Shaping a helical minibinder to a dehydrogenase surface

A greasy protein surface bordered by charges poses a double problem: a binder must cover the nonpolar side chains closely without stranding polar groups away from water. Such a site, built mostly from helices, lay on the target here, a 3-hydroxyacyl-CoA dehydrogenase family protein from Clavibacter michiganensis. All structures and outcomes below were computed rather than measured, with each verdict resting on how a predicted interface scored.

Target sequence, possibly a single domain: MLPIVMQRERSGYVLNTMLAPFMRAAAELLMGGYADVETIDATWRTATGSPYGPFQIYDAIGLRNSYATARMSADPKVRAWAEYLHENYVRHGRTGIETGEGFYRYPSA

Starting binder, 65 residues: SEFEELERLFEEAKEAAIAYIKAPGDEEAKRKLREIMEKIMELMKKIFKEHGIDLFEYMRRLLFN

Modelled complex:
């Protein structure tokens, strides 16, 4: 029982640990002004063959959740990303698929 | 560990992506980015297999549900 429970918790930890540096790299490219949202996502899709880029993933997760987590970080770069998300998206009601608009626009089904 | 290697590879990928974005006609920059991303994908697939996680299925659910 205990090893199975630890393995499941470890699996959740593994997923979060792998996604964090991926999502952080995208945030740093955007905040650094190296390219716009669509260009960063297209670069990533081209390089990986994935149908989804990091900002599409941000919109699926929801920007309110991303903001809430990032603003609590001990890392000032991550807190800067939280400020960016708030100023450009969250305070304007653009929190992702859930609101029909985030980094991208999502038409009503 | 594999996670430390993954973090290093993502840092390299960020730098390669910057180079490619600044010079999109540079085939060497494109090749280098693709090589790093291939290493990342191979390592992620290995980790996913070891832990029974399907990242693409997880992302599909997020984007379409």
């Amino acid at each position: 029982m205990l090893p199975i429970v630890m393995q499941r918790e470890r699996s959740g930890y593994v997923l979060n640990t792998m996604l964090a540096p991926f999502m952080r790299a995208a945030a740093e490219l955007l905040m650094g002004g190296y390219a716009d949202v669509e260009t960063i996502d297209a670069t990533w899709r081209t390089a990986t063959g994935s149908p989804y880029g990091p900002f599409q993933i941000y919109d699926a997760i929801g920007l309110r959740n991303s903001y809430a987590t990032a603003r609590m970080s001990a890392d000032p770069k991550v807190r800067a990303w939280a400020e960016y998300l708030h100023e450009n998206y969250v305070r304007h009601g653009r929190t992702g698929i859930e609101t029909g608009e985030g980094f991208y626009r999502y038409p009503s089904a | 560990s594999e996670f430390e290697e993954l973090e290093r590879l993502f840092e390299e990928a960020k730098e390669a992506a910057i180079a490619y974005i600044k010079a999109p006609g540079d085939e060497e920059a494109k090749r280098k980015l693709r090589e790093i991303m291939e290493k990342i994908m191979e390592l992620m697939k290995k980790i996913f297999k070891e832990h029974g996680i399907d990242l693409f299925e997880y992302m599909r659910r997020l984007l379409f549900n």

Each variant was made from the best design so far and compared with it. Changes always refer to binder residues.

The first change, p.Leu55Gln, lay in a loop. The starting binder could not be placed reliably, so Leu55 had no known partners. The variant scored above the start and was kept. Gln55 only grazed target Gln7, too little to explain the gain, though a polar amide may suit an exposed loop.

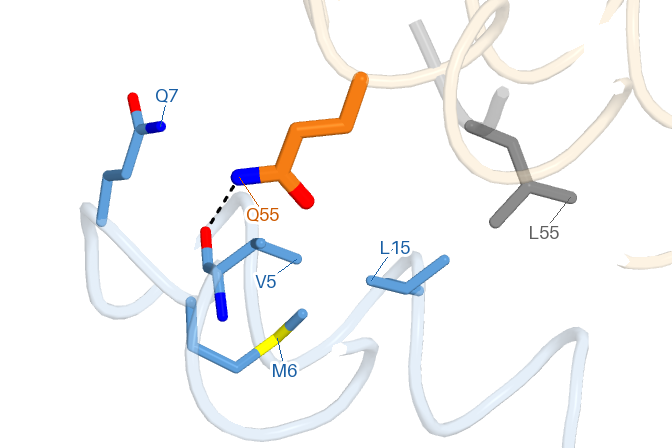
The change p.Leu55Gln near target Gln7 and Leu15, with the old binder laid onto the new pose, the old side chain gray, the new one orange and target residues blue. The close-ups each come from a single predicted structure, whose polar contacts are dashed; only those that persist from model to model count as bonds in the text.

In helix 2, p.Phe48Leu replaced a ring resting against target Met18. The modelled interaction got stronger, and the change was carried forward. Leu48 kept the same partner, so the smaller side chain probably fitted that space more comfortably.

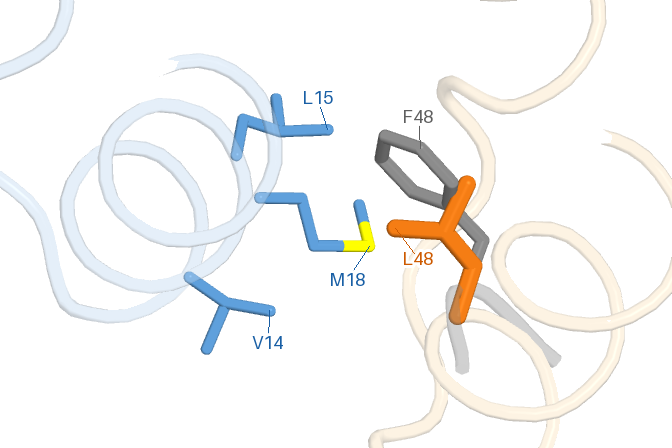
Position 48 in p.Phe48Leu, with target Val14, Leu15 and Met18.

Near the binder's end, p.Phe64Met altered a residue that brushed target Thr48, Ser50 and Pro51. It was predicted to destabilize the complex and was dropped. Met64 found no lasting partner and the binder shifted. Its Tyr58 reached target Leu15, but its Glu7, Met59 and Leu63 lost their hold on target Arg24, Leu15 and Leu19, respectively. The ring may have helped set the binder's orientation.

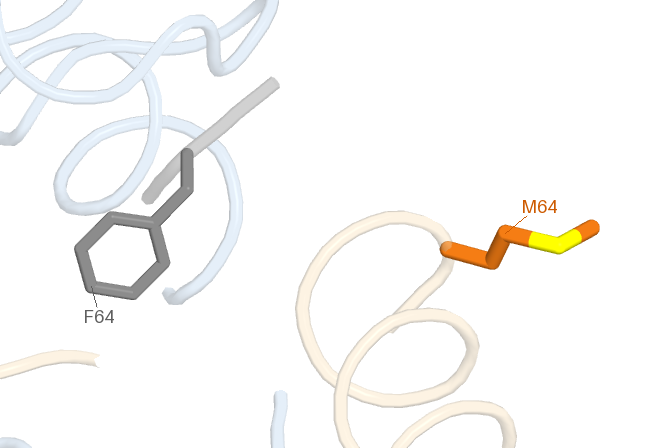
The change p.Phe64Met, with the old binder laid onto the new pose and no target residue near enough to draw.

In p.Tyr20Thr + p.Tyr58Trp + p.Leu62Ile, the old tyrosines lay against target Thr43 (Tyr20) and Leu2, Pro3 and Ile4 (Tyr58), while Leu62 met target Ile57 and made a backbone hydrogen bond to Ser50. The variant scored about level and was not adopted. Thr20 scarcely reached its partner and Trp58 had none, whereas Ile62 kept its contacts and added target Tyr52. Either the tyrosine contacts mattered little, or gains and losses cancelled.

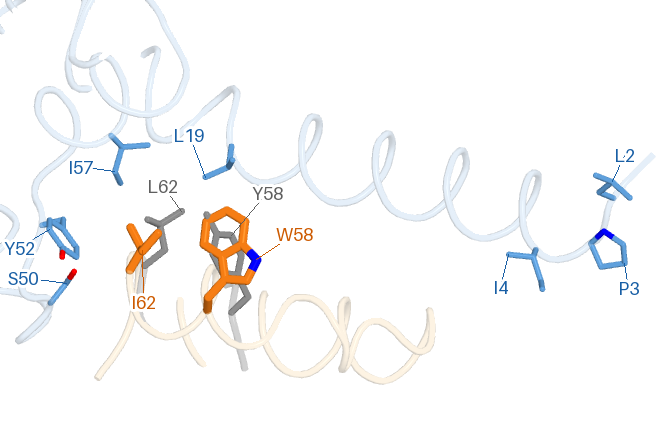
The changes p.Leu62Ile and p.Tyr58Trp, with target Leu2, Pro3, Ile4, Ser50, Tyr52 and Ile57.

The change p.Met37Asp put a charge where helix 2 touched target Trp44 and Thr48. The modelled interaction was essentially unchanged, and methionine stayed. Asp37 retained only the threonine contact. Burying a carboxylate is usually costly, so this position was probably partly open to water.

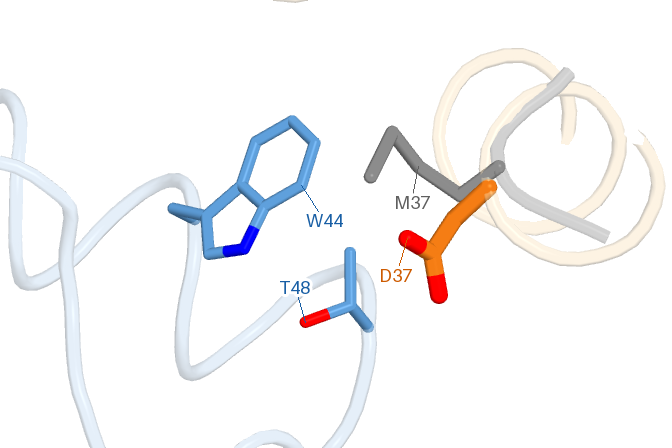
Position 37 in p.Met37Asp, beside target Trp44 and Thr48.

Next came p.Glu7Asp + p.Leu48Phe. Binder Glu7 lay against target Pro21 and formed a salt bridge with Arg24, while Leu48 met target Met18. The pair scored below the best design so far and was discarded. The shorter Asp7 kept the bridge but lost the proline, and Phe48 added target Val14. The earlier preference for leucine made the ring a suspect, though aspartate may have shared the blame.

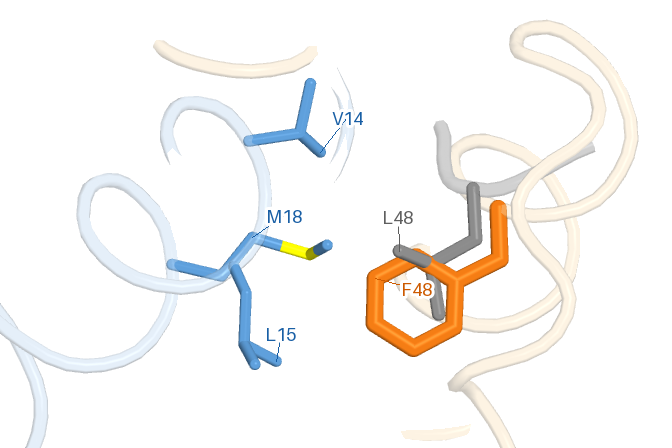
The change p.Leu48Phe among target Val14, Leu15 and Met18.

The variant p.Leu48Phe + p.Leu62Phe enlarged the leucines facing target Met18 and Ile57. The modelled interaction got much weaker, and both leucines stayed. Phe48 touched target Leu15 as well as Met18, while Phe62 kept Ile57 but lost the backbone hydrogen bond to target Ser50. Crowding was a plausible cause, with neither ring's share isolated.

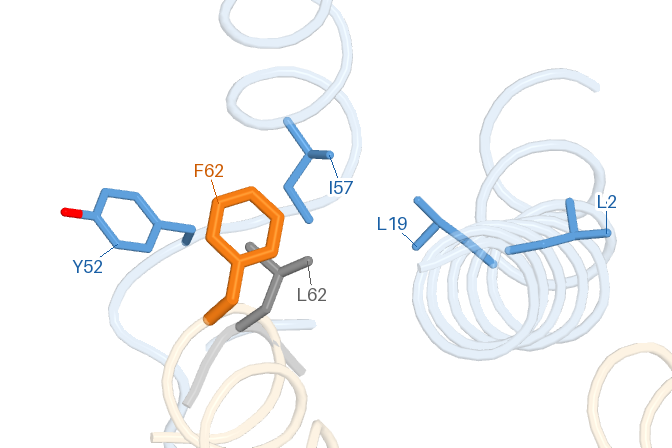
The change p.Leu62Phe, with target Leu2, Leu19, Tyr52 and Ile57.

In helix 1, p.Phe3Leu removed a ring spanning target Thr17 and Met18. This was predicted to destabilize the complex and was not kept. Leu3 reached only the threonine, and the salt bridge from binder Glu7 to target Arg24 disappeared, although binder Leu63 gained target Ile57. Here the ring's reach apparently helped seat the helix.

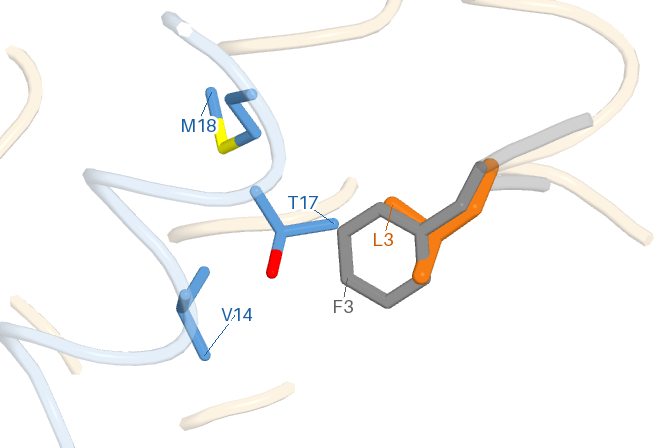
Position 3 in p.Phe3Leu, with target Val14, Thr17 and Met18.

With p.Phe10Met + p.Ile53Ala, the old ring sat on target Pro21 and Phe22, and the loop isoleucine on target Ser11 and Val14. The variant scored far below the best design so far and was set aside. Met10 kept both partners and added target Trp44, but Ala53 lost contact. Binder Gln55 gained target Ser11, while binder Phe3 left target Met18. Lost bulk at 53, lost rigidity at 10, or both could have been responsible.

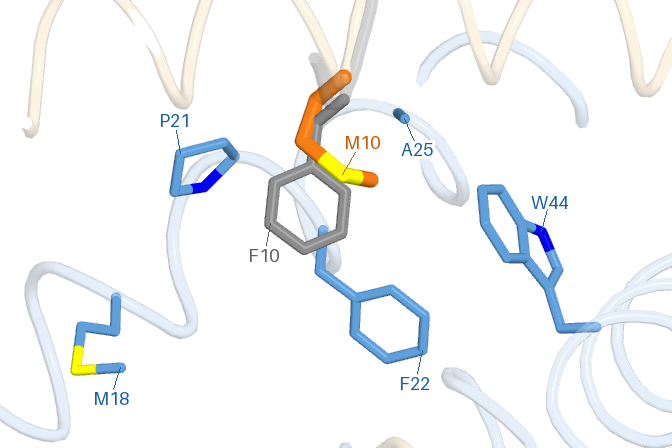
The change p.Phe10Met, with target Met18, Pro21, Phe22, Ala25 and Trp44.

The combination p.His51Thr + p.Tyr58Leu + p.Leu63Asn involved the histidine's hydrogen bond to target Arg10 and contact with Val14, the tyrosine's contacts with target Leu2, Pro3 and Ile4, and the leucine's with target Leu19 and Phe22. It was predicted to destabilize the complex severely and was dropped. In a shifted pose, Thr51 hardly met target Val14, Leu58 took over target Leu15 as binder Met59 left it, and Asn63 moved to target Tyr52. Offering an amide to a greasy patch was one likely cost among several.

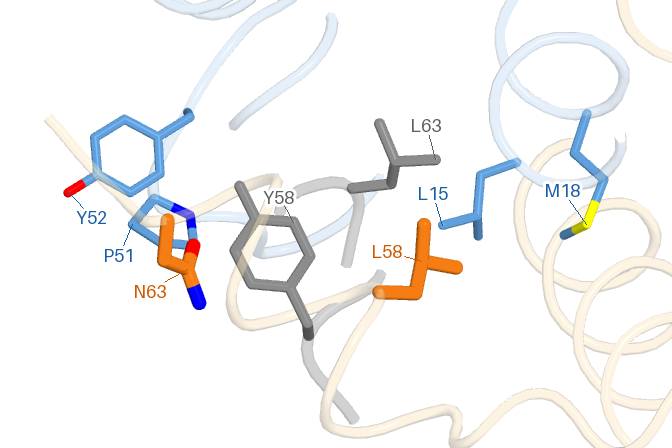
The changes p.Leu63Asn and p.Tyr58Leu near target Leu15, Met18, Pro51 and Tyr52, with the old binder laid onto the new pose.

In p.Leu6Gly + p.Phe64His, Leu6 had touched target Met18, and Phe64 had skimmed target Thr48, Ser50 and Pro51. The modelled interaction weakened sharply, so neither change survived. No dependable placement emerged. Glycine removes packing and tends to loosen helices, but position 64 had already proved sensitive on its own.

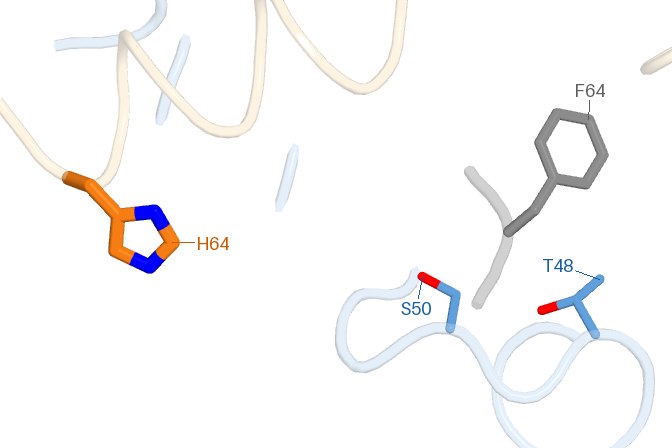
The change p.Phe64His near target Thr48 and Ser50, with the variant laid onto the earlier design's pose.

The pair p.Phe10Ile + p.Lys14Glu altered the ring on target Pro21 and Phe22, and a lysine that lay along target Ala25 and Leu29 and paired with Glu28. It scored far below the best design so far and was rejected. The binder's position became uncertain. The charge reversal probably turned attraction into repulsion, and isoleucine may have filled the ring's space poorly.

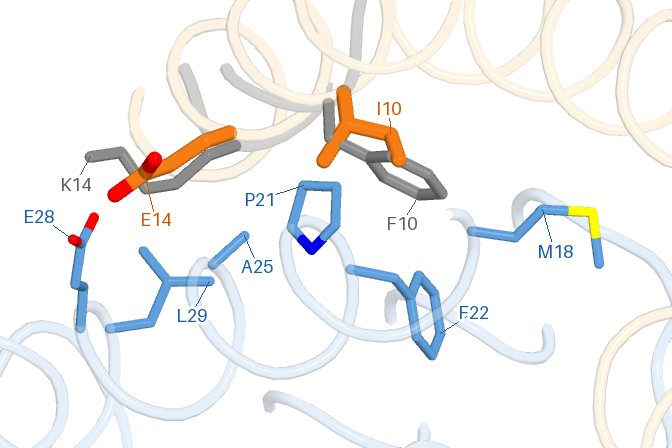
The changes p.Lys14Glu and p.Phe10Ile, with target Pro21, Phe22, Ala25, Glu28 and Leu29.

Then came p.Glu11Met + p.Leu33Met. Binder Glu11 sat near the like-charged target Glu28, and Leu33 touched target Trp44 and Ala47. The variant was predicted to stabilize the complex, and both changes were kept. Met11 settled against target Ala25, while Met33 retained the leucine's partners. Trading repulsion for nonpolar contact seemed the likeliest explanation, though neither change was tested alone.

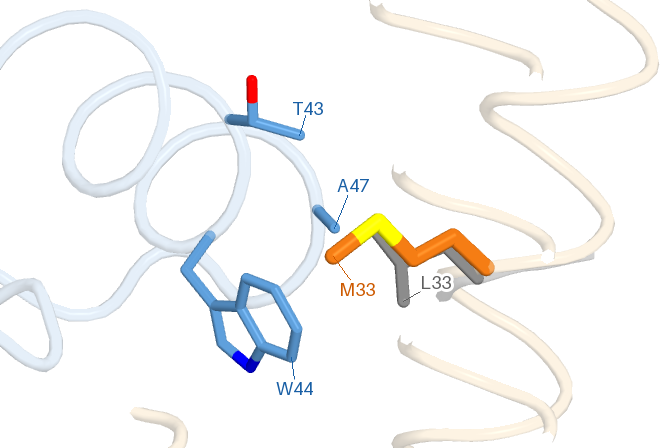
The change p.Leu33Met, with target Thr43, Trp44 and Ala47.

In p.Phe10Ile + p.Leu62Phe, the old ring covered target Pro21 and Phe22, and the leucine touched target Leu2 and Ile57 and bonded through the backbone to Ser50. The modelled interaction became far weaker, and the variant was discarded. It had no trustworthy placement. Each change had appeared in another steep decline, suggesting that shape mattered without showing at which position.

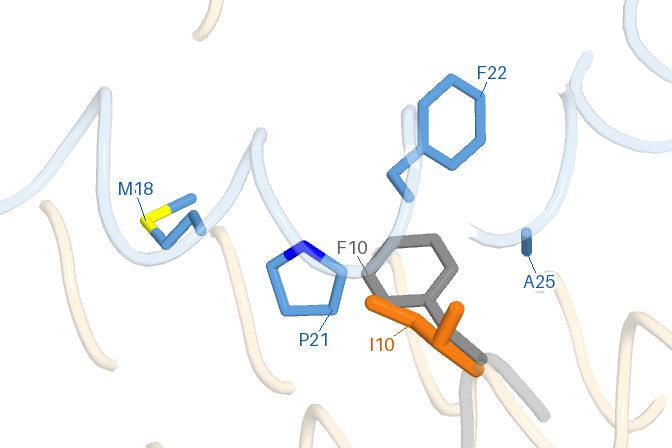
The change p.Phe10Ile, with target Met18, Pro21, Phe22 and Ala25.

Further along helix 1, p.Ile18Met replaced a residue against target Leu29 and Tyr34. It scored below the best design so far, so isoleucine remained. Met18 of the binder kept both partners, though binder Leu62 lost target Leu2. The local contacts did not explain the decline; perhaps the stiffer isoleucine fitted more snugly.

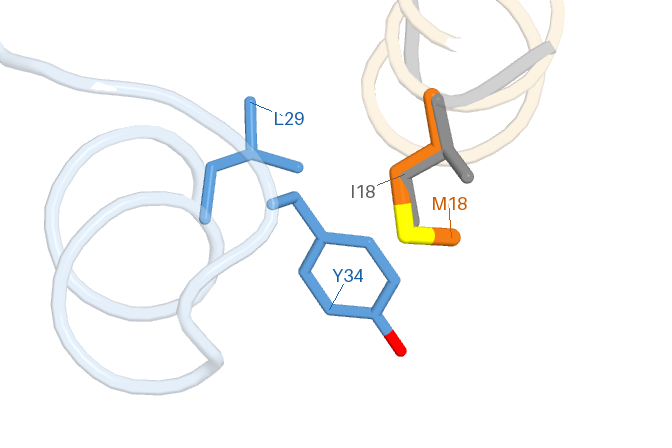
Position 18 in p.Ile18Met, with target Leu29 and Tyr34.

The variant p.Tyr20Leu + p.Glu28Ala changed the tyrosine on target Thr43 and a helix 2 glutamate with no lasting partner. It was predicted to stabilize the complex and was adopted. Leu20 lightly touched target Thr43 and Ala47, and Ala28 stayed clear. Binder Ile21, Met33 and Met59 gained target Tyr34, Thr48 and Leu19, respectively, while binder Asn65 left target Pro51. The benefit may have come indirectly, through better seating of the helices.

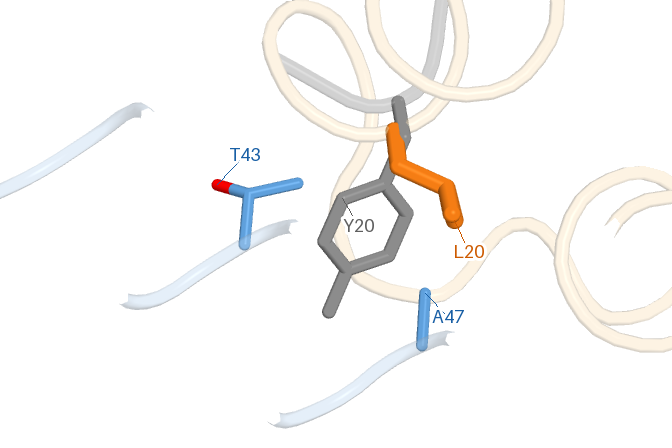
The change p.Tyr20Leu, with target Thr43 and Ala47.

In p.Glu35Ser + p.Tyr58Glu + p.Met59Leu, the glutamate had no steady partner, the tyrosine now just brushed target Pro3, and the methionine lay against target Leu15, Met18 and Leu19. The modelled interaction got stronger, and all three were kept. Ser35 and Glu58 made no lasting contact, Leu59 touched the same partners only lightly, and binder Leu62 lost target Leu19. These thinner contacts did not account for the improvement.

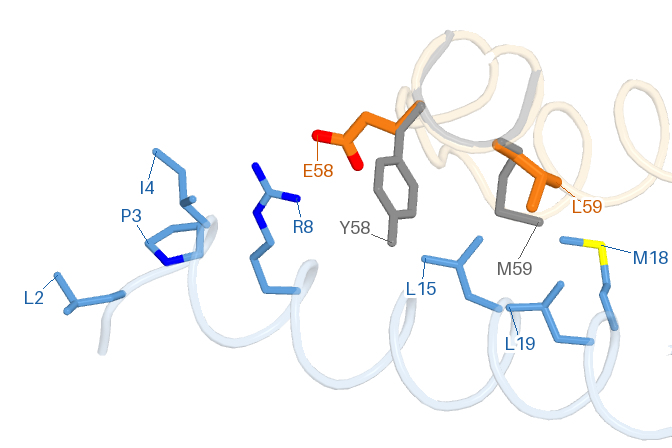
The changes p.Met59Leu and p.Tyr58Glu, with target Pro3, Arg8, Leu15, Met18 and Leu19.

That variant was the best overall, scoring far above the start with a confidently predicted interface.

Final binder: SEFEELERLFMEAKEAAIALIKAPGDEAAKRKMRSIMEKIMELMKKILKEHGIDQFEELRRLLFN

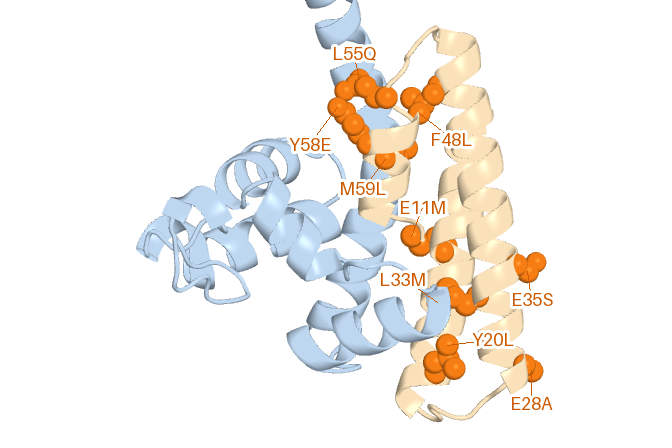
The final complex, with the target pale blue, the binder pale orange and side chains differing from the start as orange spheres.

For this target, the predictions favored broad nonpolar coverage. Target Met18 was enclosed by binder Phe3, Leu6, Met44, Ile47 and Leu48, with a ring preferred at 3 and leucine at 48. Binder Phe10 and Leu63 covered target Pro21, Phe22 and Leu19, while His51 and Ile53 met target Val14 and Leu62 met target Ile57, although evidence for these came only from combined changes. Binder Ile18, preferred over methionine, joined Ile21 at target Tyr34, and Ala13, Met33 and the more tolerant position 37 faced target Trp44.

Around that core, the models favored an acid at binder position 7 for target Arg24, lysine at 14 for target Glu28, a neutral side chain at 11, and glutamine at 55, which ended up hydrogen bonded to target Ser11. Aromatics were dispensable at 20 and 58, but Phe64 was worth keeping. The predictions argued against acids near target Glu28, phenylalanine at 48 and possibly 62, and probably small or polar replacements at 6, 53 and 63.